A binder for this site on the STAS/SEC14 domain-containing protein from Alphaproteobacteria has to cover exposed leucine and valine side chains that lie among aspartates and an arginine. Burying the greasy parts also takes water away from the charges, and the neighboring loops add backbone groups that need hydrogen-bond partners.

Target sequence: MPLSCSTFPASRLCIVSGENTVTRSDIDAYLTGTIASGAKGYAKLVDITGCTLALDADDLEAVADRLMQYGRGERAGPVAMVVGSALNLDRAVLLKQRSGDRPFRIFTSVGAARSWLASYQESYNPAAFATGLSTRWRSLRTG

Starting antibody Fv: VH: EVQLQQSGPELVKPGASVKVSCKASGYTFTSFGIYWVKQNHGESLEWIAYIHPFLDLSFYNQKFQGKATVTLDKSSSTAFMHLNSLTSEDSAVYYCARFLVSDFFWGQGTLVTVSA VL: QAVVTQESALTTSPGETVTLTCRSSTGPITKFTDLNWVQEKPDHLFSGLIGVMFKRSPGVPARFSGSLTGDKAVLTITGAQTEDEAIYFCALWYSYYAVFGGGTKLTVL

Structure prediction before any mutation:
Amino acid sequence: MPLSCSTFPASRLCIVSGENTVTRSDIDAYLTGTIASGAKGYAKLVDITGCTLALDADDLEAVADRLMQYGRGERAGPVAMVVGSALNLDRAVLLKQRSGDRPFRIFTSVGAARSWLASYQESYNPAAFATGLSTRWRSLRTG
Amino acid sequence: EVQLQQSGPELVKPGASVKVSCKASGYTFTSFGIYWVKQNHGESLEWIAYIHPFLDLSFYNQKFQGKATVTLDKSSSTAFMHLNSLTSEDSAVYYCARFLVSDFFWGQGTLVTVSA
Amino acid sequence: QAVVTQESALTTSPGETVTLTCRSSTGPITKFTDLNWVQEKPDHLFSGLIGVMFKRSPGVPARFSGSLTGDKAVLTITGAQTEDEAIYFCALWYSYYAVFGGGTKLTVL
């Protein structure tokens, strides 16, 4: 799968990796899959350093509209997106502008993304951090 | 109308540094990245660097690391490229460009001449 | 590392259909390859023509189209006009870098 998602229910986390070419239909399938698996509200660590977002202007508009629809109903979780290229950064900024009120930050370092996302989860769900239920989060923070 | 206005030609000696400016107008400066391109005497093009004002993030062609540094002044909607330790091989026309997908705008170019 | 190869020069006449090609040393070009076609007219006047997924830039005449033939990207000018005399570059954008072809000088006589 060009855009794969590993779901960790105990941590309420998805680790999302893009490989090779990621199209509009791949993004739609990913979003639909998070709803079907009950992970829409999970935090997302999205690593697109290893792929090309193959999106033209019409595709970007369609994905943006899909992201707005995804944001309706059950609250979507925060996103830390990691980019490794100029073209993906351009696309990511446009998609961030259309992602609604969900926390969404763009990084060039997986480490920085992990740290931000773990700190966000700690402030949002401190009980899970205090009880050690977030062992995966501590692992991501240290790296 | 989108416009990228570059600074004028530079005539400099070997070993000097030069700063090329690129002033953007007609769009929201922080929404689009700026690409820098070198046009050599044989009319070949080389990508130098990229910088995005939204996050102040940059990427460099490895060939130009140490040679070129790109920066921004958001208050004036201006991108800059600094070239250091100039040699005759750096004599070229340098362009800034803004493009996303199929929407392309180019600056008019800045001639840099390195002459003893 | 990648080398992008284009014809160095082509000659055509007004009204003719001409094709320019772009090949990558790193492998086949596909519909999803981040590829741009750029036109340079005299006095260093650069304009984008064709973008990702072969979409024409706004304002570009319909006579310009992008496509694939085998492993190559193709720029087609259907019914060439005298103002189409220019240098045409293809550029490939990879995750970490971009490479321009050497450019094709098109003469329209």

All structures and outcomes here were computed by a structure prediction model, not measured, and real binding may differ. Numbering runs sequentially along each chain and follows no antibody scheme. Binder residues are marked VH or VL; unmarked residues belong to the target.

At the start, the VH loops lay along the target helix from A86 to Q97, with VH G33, VH Y35 and VH Y50 hydrogen bonding to D90. VL D34 formed a salt bridge with R91, and VL K55 formed one with D56. Each round was compared with the working design, meaning the best one up to that point.

Round 1 paired VH F32K in CDR-H1 with VH H52Y in CDR-H2, for a predicted loss. The lysine only grazed D90, as the phenylalanine had, and the tyrosine covered L89, D90 and V93 like the histidine before it. Nearby, VH L57 came away from L89 and T108, although VH L55 and VL M53 gained packing. The larger ring may have unsettled CDR-H2.

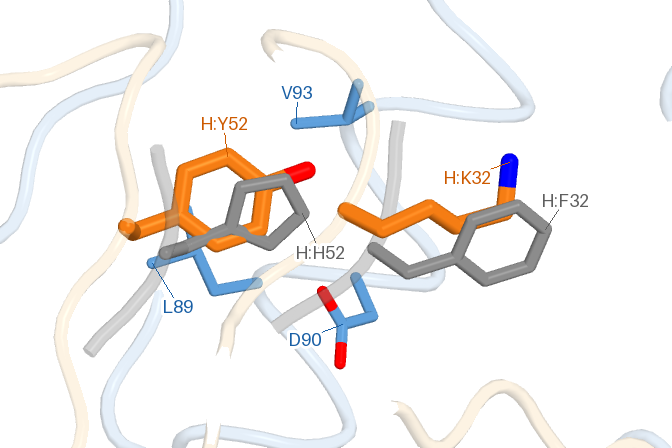
VH H52Y and VH F32K are shown with old side chains in gray, new ones in orange, and target L89, D90 and V93 in blue. Here and below, any dashes link polar atoms that lie close in one sampled model; the discussion ignores those that don't recur across predictions.

In round 2, VH Y35R with VL S95F was disfavored by the calculation. In CDR-H1, arginine formed a salt bridge with D90 but gave up the tyrosine's packing against A86 and L87. In CDR-L3, phenylalanine met S85 and made a backbone hydrogen bond with A86, while VH F59 lost its hold on G84 through A86. The new polar bonds apparently did not repay the lost packing.

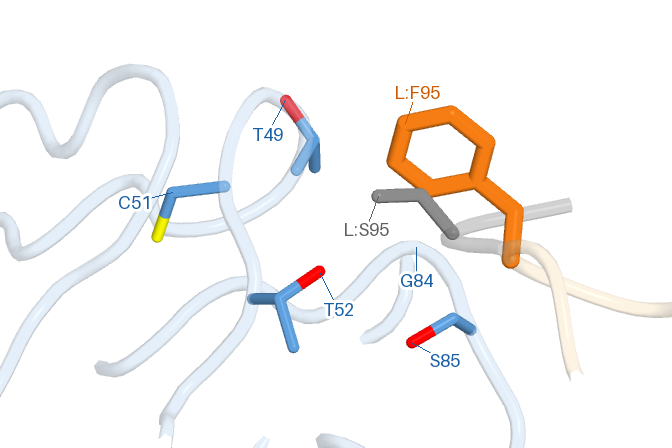
VL S95F is shown with target T49, C51, T52, G84 and S85.

Round 3 combined VH S31N with VL S95G, and predicted affinity rose. In CDR-H1, asparagine hydrogen bonded to Q97, which serine had scarcely reached. Glycine made a backbone hydrogen bond with A86, as phenylalanine had, but with no bulky ring to accommodate. VL Y96 also bonded to the V83 backbone, and VH H52 to D90. Either substitution could have been responsible, and both entered the working design.

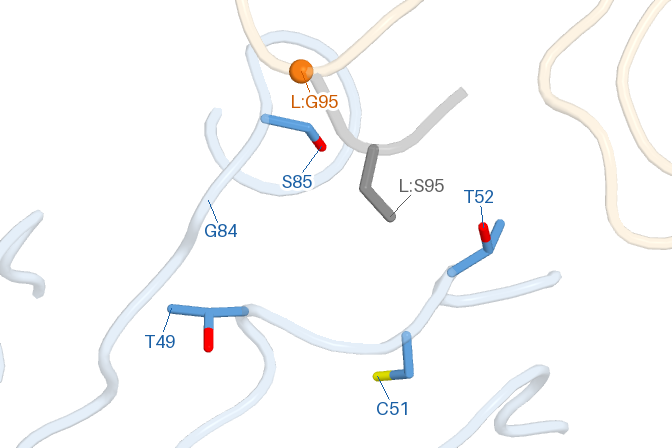
VL S95G is shown beside target T49, C51, T52, G84 and S85.

Round 4, VH V101A with VL Y96P, brought a large predicted loss. Shortening the CDR-H3 valine removed its contact with D56. Proline reached L89 and T108, but the tyrosine's bond to V83 and its cover over G84 through A86 disappeared, as did the bond between VL G95 and A86. Proline's constrained backbone may have reshaped CDR-L3.

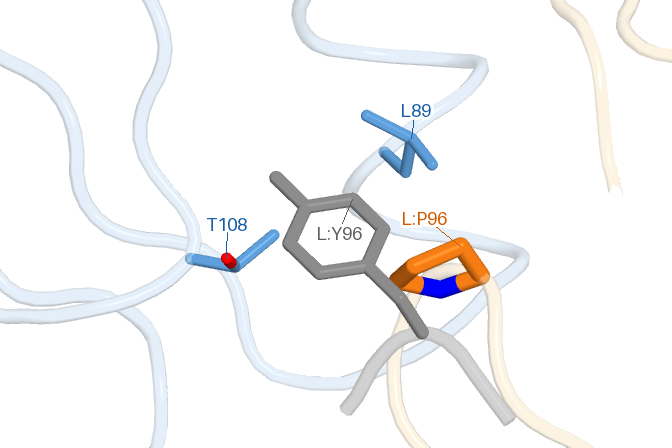
VL Y96P is shown with target L89 and T108, the old binder overlaid on the new pose.

Round 5 tried VH N31R and VH H52Y, which were expected to reduce affinity sharply. Arginine still hydrogen bonded to Q97. Tyrosine stayed against L89 and V93 but lacked the histidine's bond to D90, and the VH G33 backbone let go of D90 too. Leaving that carboxylate short of partners is a plausible cost, despite a new salt bridge from VL K55 to D58.

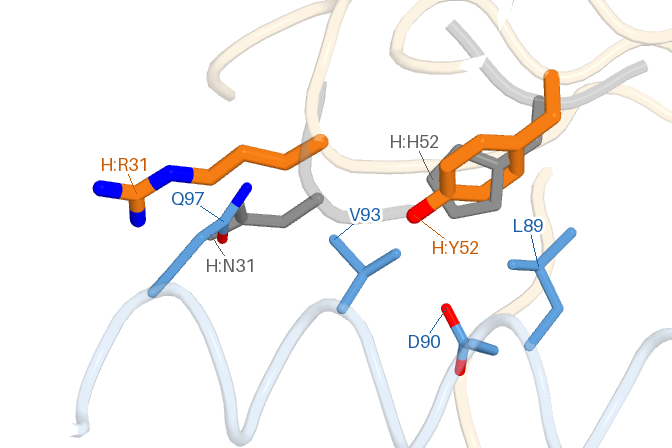
VH H52Y and VH N31R are shown with target L89, D90, V93 and Q97.

Round 6 introduced VH F32Y and VH L100S, a pair favored by the calculation. Tyrosine kept the phenylalanine's contact with L94, whereas the CDR-H3 serine gave up the leucine's and found no stable partner. Next door, VH V101 gained packing against R91. Removing bulk perhaps let the loop settle, though the contacts explain little here. Both substitutions were carried forward.

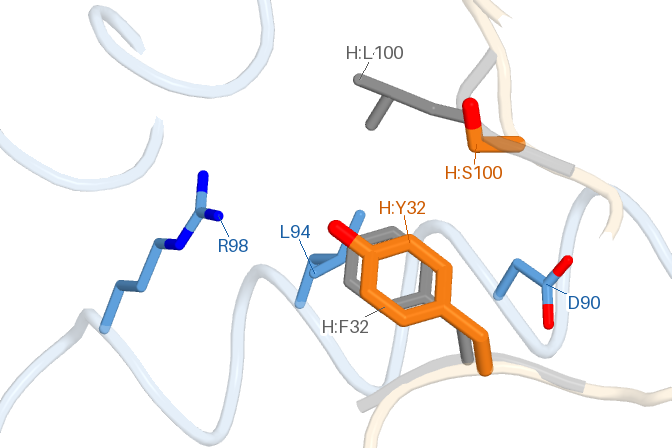
VH F32Y and VH L100S are shown with target D90, L94 and R98.

With VH Y32W and VL K55G in round 7, predicted affinity fell. Tryptophan touched D90 as well as L94, and VH Y35 gained a bond to D90. However, glycine in CDR-L2 erased the lysine's packing and salt bridge with D56, and VH V101 slipped off R91. The missing charge pair is a likely cause, though it was not tested alone.

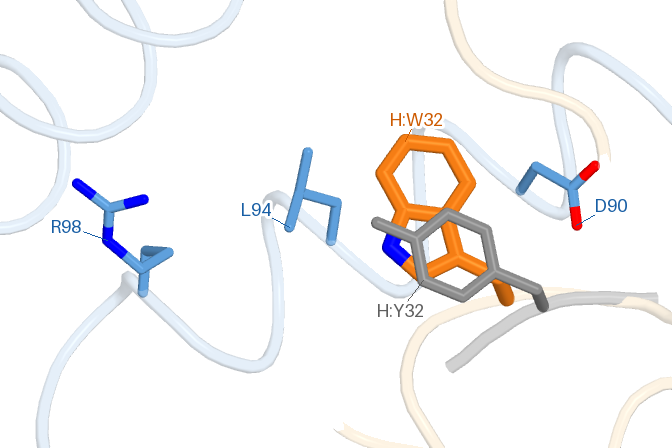
VH Y32W is shown near target D90, L94 and R98.

In round 8, VH H52K with VH V101W was strongly disfavored by the calculation. Lysine replaced the hydrogen bond to D90 with a salt bridge but lost V93. Tryptophan retained D56, L60 and R91 and exchanged A57 for L94. These modest contact changes do not explain so large an effect; crowding by the indole or the cost of burying a lysine might.

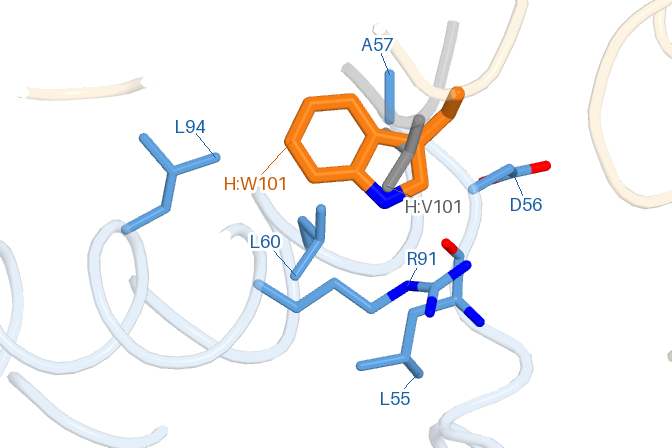
VH V101W is shown among target L55, D56, A57, L60, R91 and L94.

Round 9 made VH F99V and VL W93Y, giving a predicted gain. Both original rings had rested on L87. The CDR-L3 tyrosine still did, while the CDR-H3 valine largely withdrew. D90 gained a hydrogen bond from the VH V101 backbone and lost those from VH G33 and VH H52. Smaller side chains may have let CDR-H3 approach the helix differently. Both joined the working design.

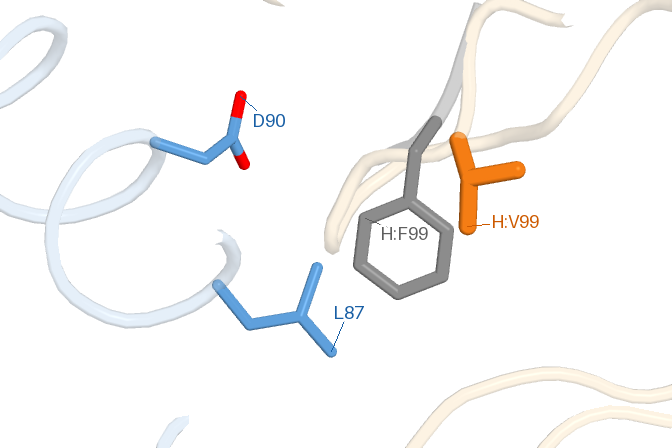
VH F99V is shown with target L87 and D90.

Round 10, VL F32Y with VL Y96F, left predicted affinity about level. The CDR-L1 ring lay against T21 and A54 with or without a hydroxyl, and VL F96 kept G84 through A86 while adding T108. VH S100 gained a bond to D90 as VH Y32 left L94. Neither substitution was kept.

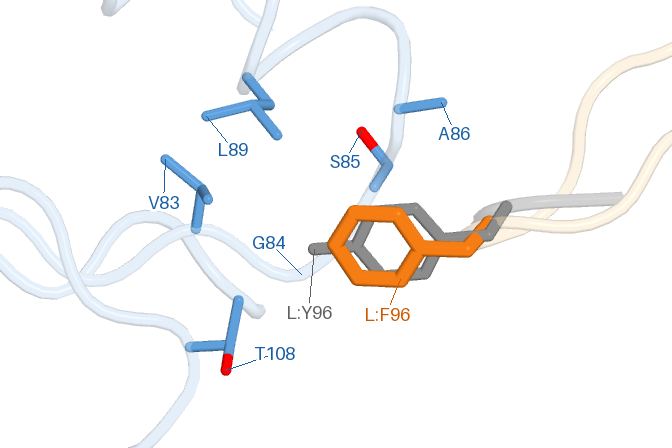
VL Y96F is shown with target V83 through A86, L89 and T108.

Round 11 tested VH S102K alongside VL Y96F, and the calculation had no clear preference. The CDR-H3 serine had only brushed A57. Lysine reached L94 but brought its positive charge near R98, so packing and repulsion may have cancelled. VL F96 covered the same residues as the tyrosine, and the working design stood.

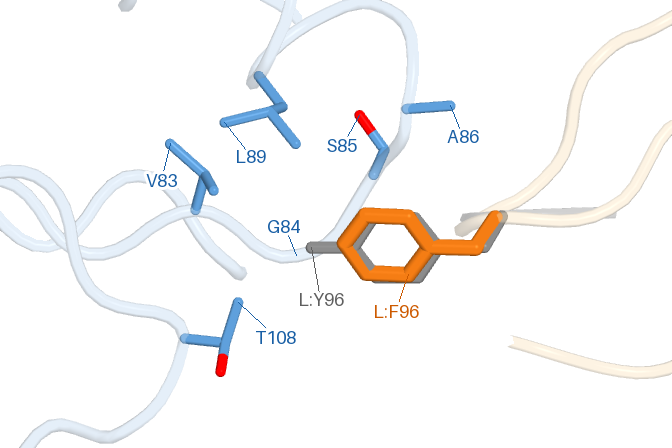
VL Y96F is shown beside target G84, S85, A86 and their neighbors.

VH I34M and VL Y96F, in round 12, produced no appreciable predicted change and were not adopted. Neither residue at VH 34 engaged the target steadily, and the VL 96 ring again lay over G84 through A86. Its hydroxyl appeared dispensable in this background.

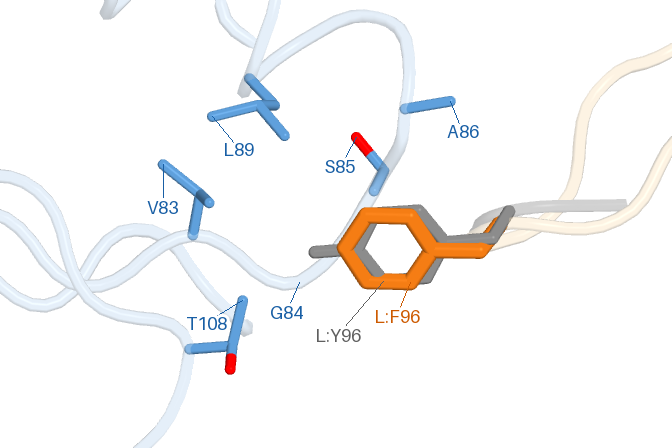
VL Y96F is shown against target V83, G84, S85, A86, L89 and T108.

Round 13 paired VL F32Y with VL Y94L, and expected affinity stayed much the same. Contact with T21 and A54 persisted, while VL 94 had no lasting target contact in either form. D90 traded the VH V101 backbone for VH H52 as a partner, possibly an even exchange. The working design was unchanged.

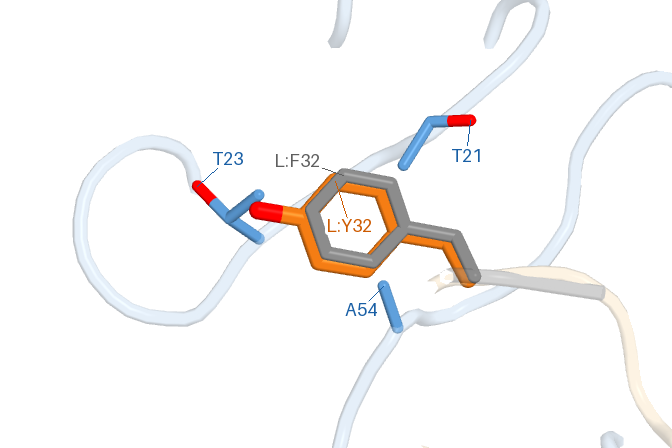
VL F32Y is shown with target T21, T23 and A54.

In round 14, VH Y50R and VL V52T were expected to reduce affinity. The CDR-H2 arginine kept A86 and added a salt bridge with D90, while the CDR-L2 threonine remained as peripheral as the valine. The VH V101 backbone lost D90, VH N31 lost V93, and VH L57 lost T108. The new charge pair seemingly could not offset those losses.

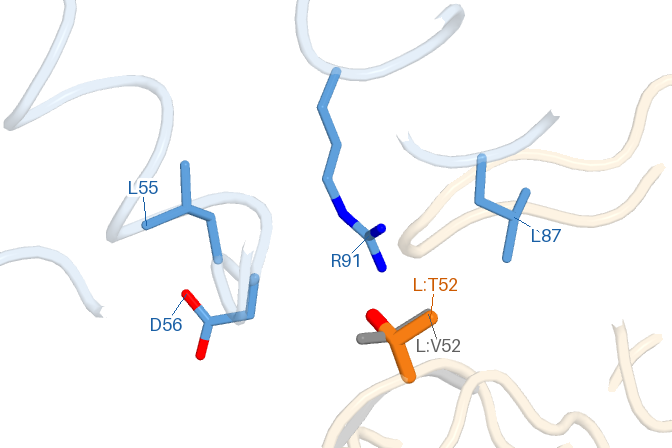
VL V52T is shown near target L55, D56, L87 and R91.

Round 15 brought VH N31V and VH V101E, and predicted affinity fell. Valine lay against V93 and L94 but could not hydrogen bond to Q97. Glutamate formed a salt bridge with R91, yet lost the backbone bond to D90, which returned to VH G33 and VH H52. Placing a carboxylate against D56 may also have been costly.

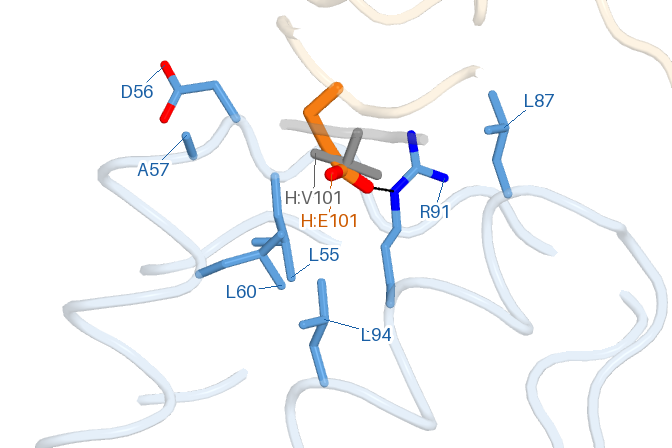
VH V101E is shown with target D56, L60, R91 and surrounding residues.

The best design overall was the one from round 9, a large predicted gain over the start. It carried VH S31N, VH F32Y, VH F99V, VH L100S, VL W93Y and VL S95G.

Final sequence: VH: EVQLQQSGPELVKPGASVKVSCKASGYTFTNYGIYWVKQNHGESLEWIAYIHPFLDLSFYNQKFQGKATVTLDKSSSTAFMHLNSLTSEDSAVYYCARVSVSDFFWGQGTLVTVSA VL: QAVVTQESALTTSPGETVTLTCRSSTGPITKFTDLNWVQEKPDHLFSGLIGVMFKRSPGVPARFSGSLTGDKAVLTITGAQTEDEAIYFCALYYGYYAVFGGGTKLTVL

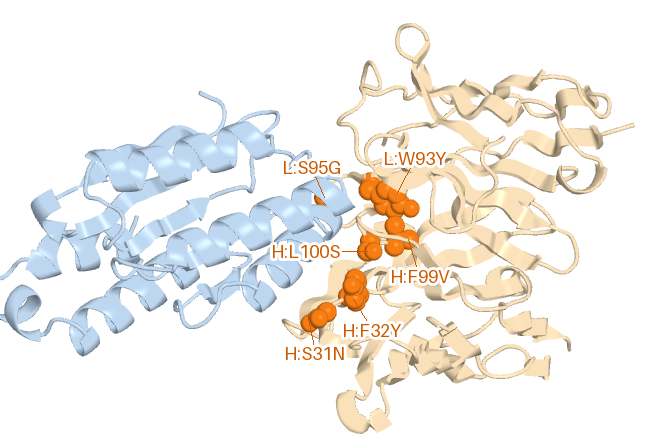
The whole final complex is shown with the target in pale blue, the binder in pale orange, and side chains that differ from the start as orange spheres.

Because substitutions came in pairs, the preferences at single positions remain inferences. Along the target helix, the predictions favor neutral hydrogen bonding amid hydrophobic cover: asparagine at VH 31 for Q97, tyrosine at VH 32 over L94, and VH H52, VH F54 and VH L55 across L89, V93 and nearby I106. A compact valine suits VH 101, touching D56 and R91 while its backbone serves D90. Around G84 through L87, they favor tyrosines at VH 35, VH 50 and VL 93, glycine at VL 95 and an aromatic ring at VL 96, along with reduced bulk at VH 99 and VH 100. The charge pairs to preserve are VL D34 with R91, which was never varied, and VL K55 with D56.

The predictions argue against proline at VL 96, tyrosine at VH 52, and shrinking, enlarging or charging VH 101. They also discourage answering D90 with a positive side chain: arginine at VH 35 or VH 50 and lysine at VH 52 each made the salt bridge, and each was part of a predicted loss.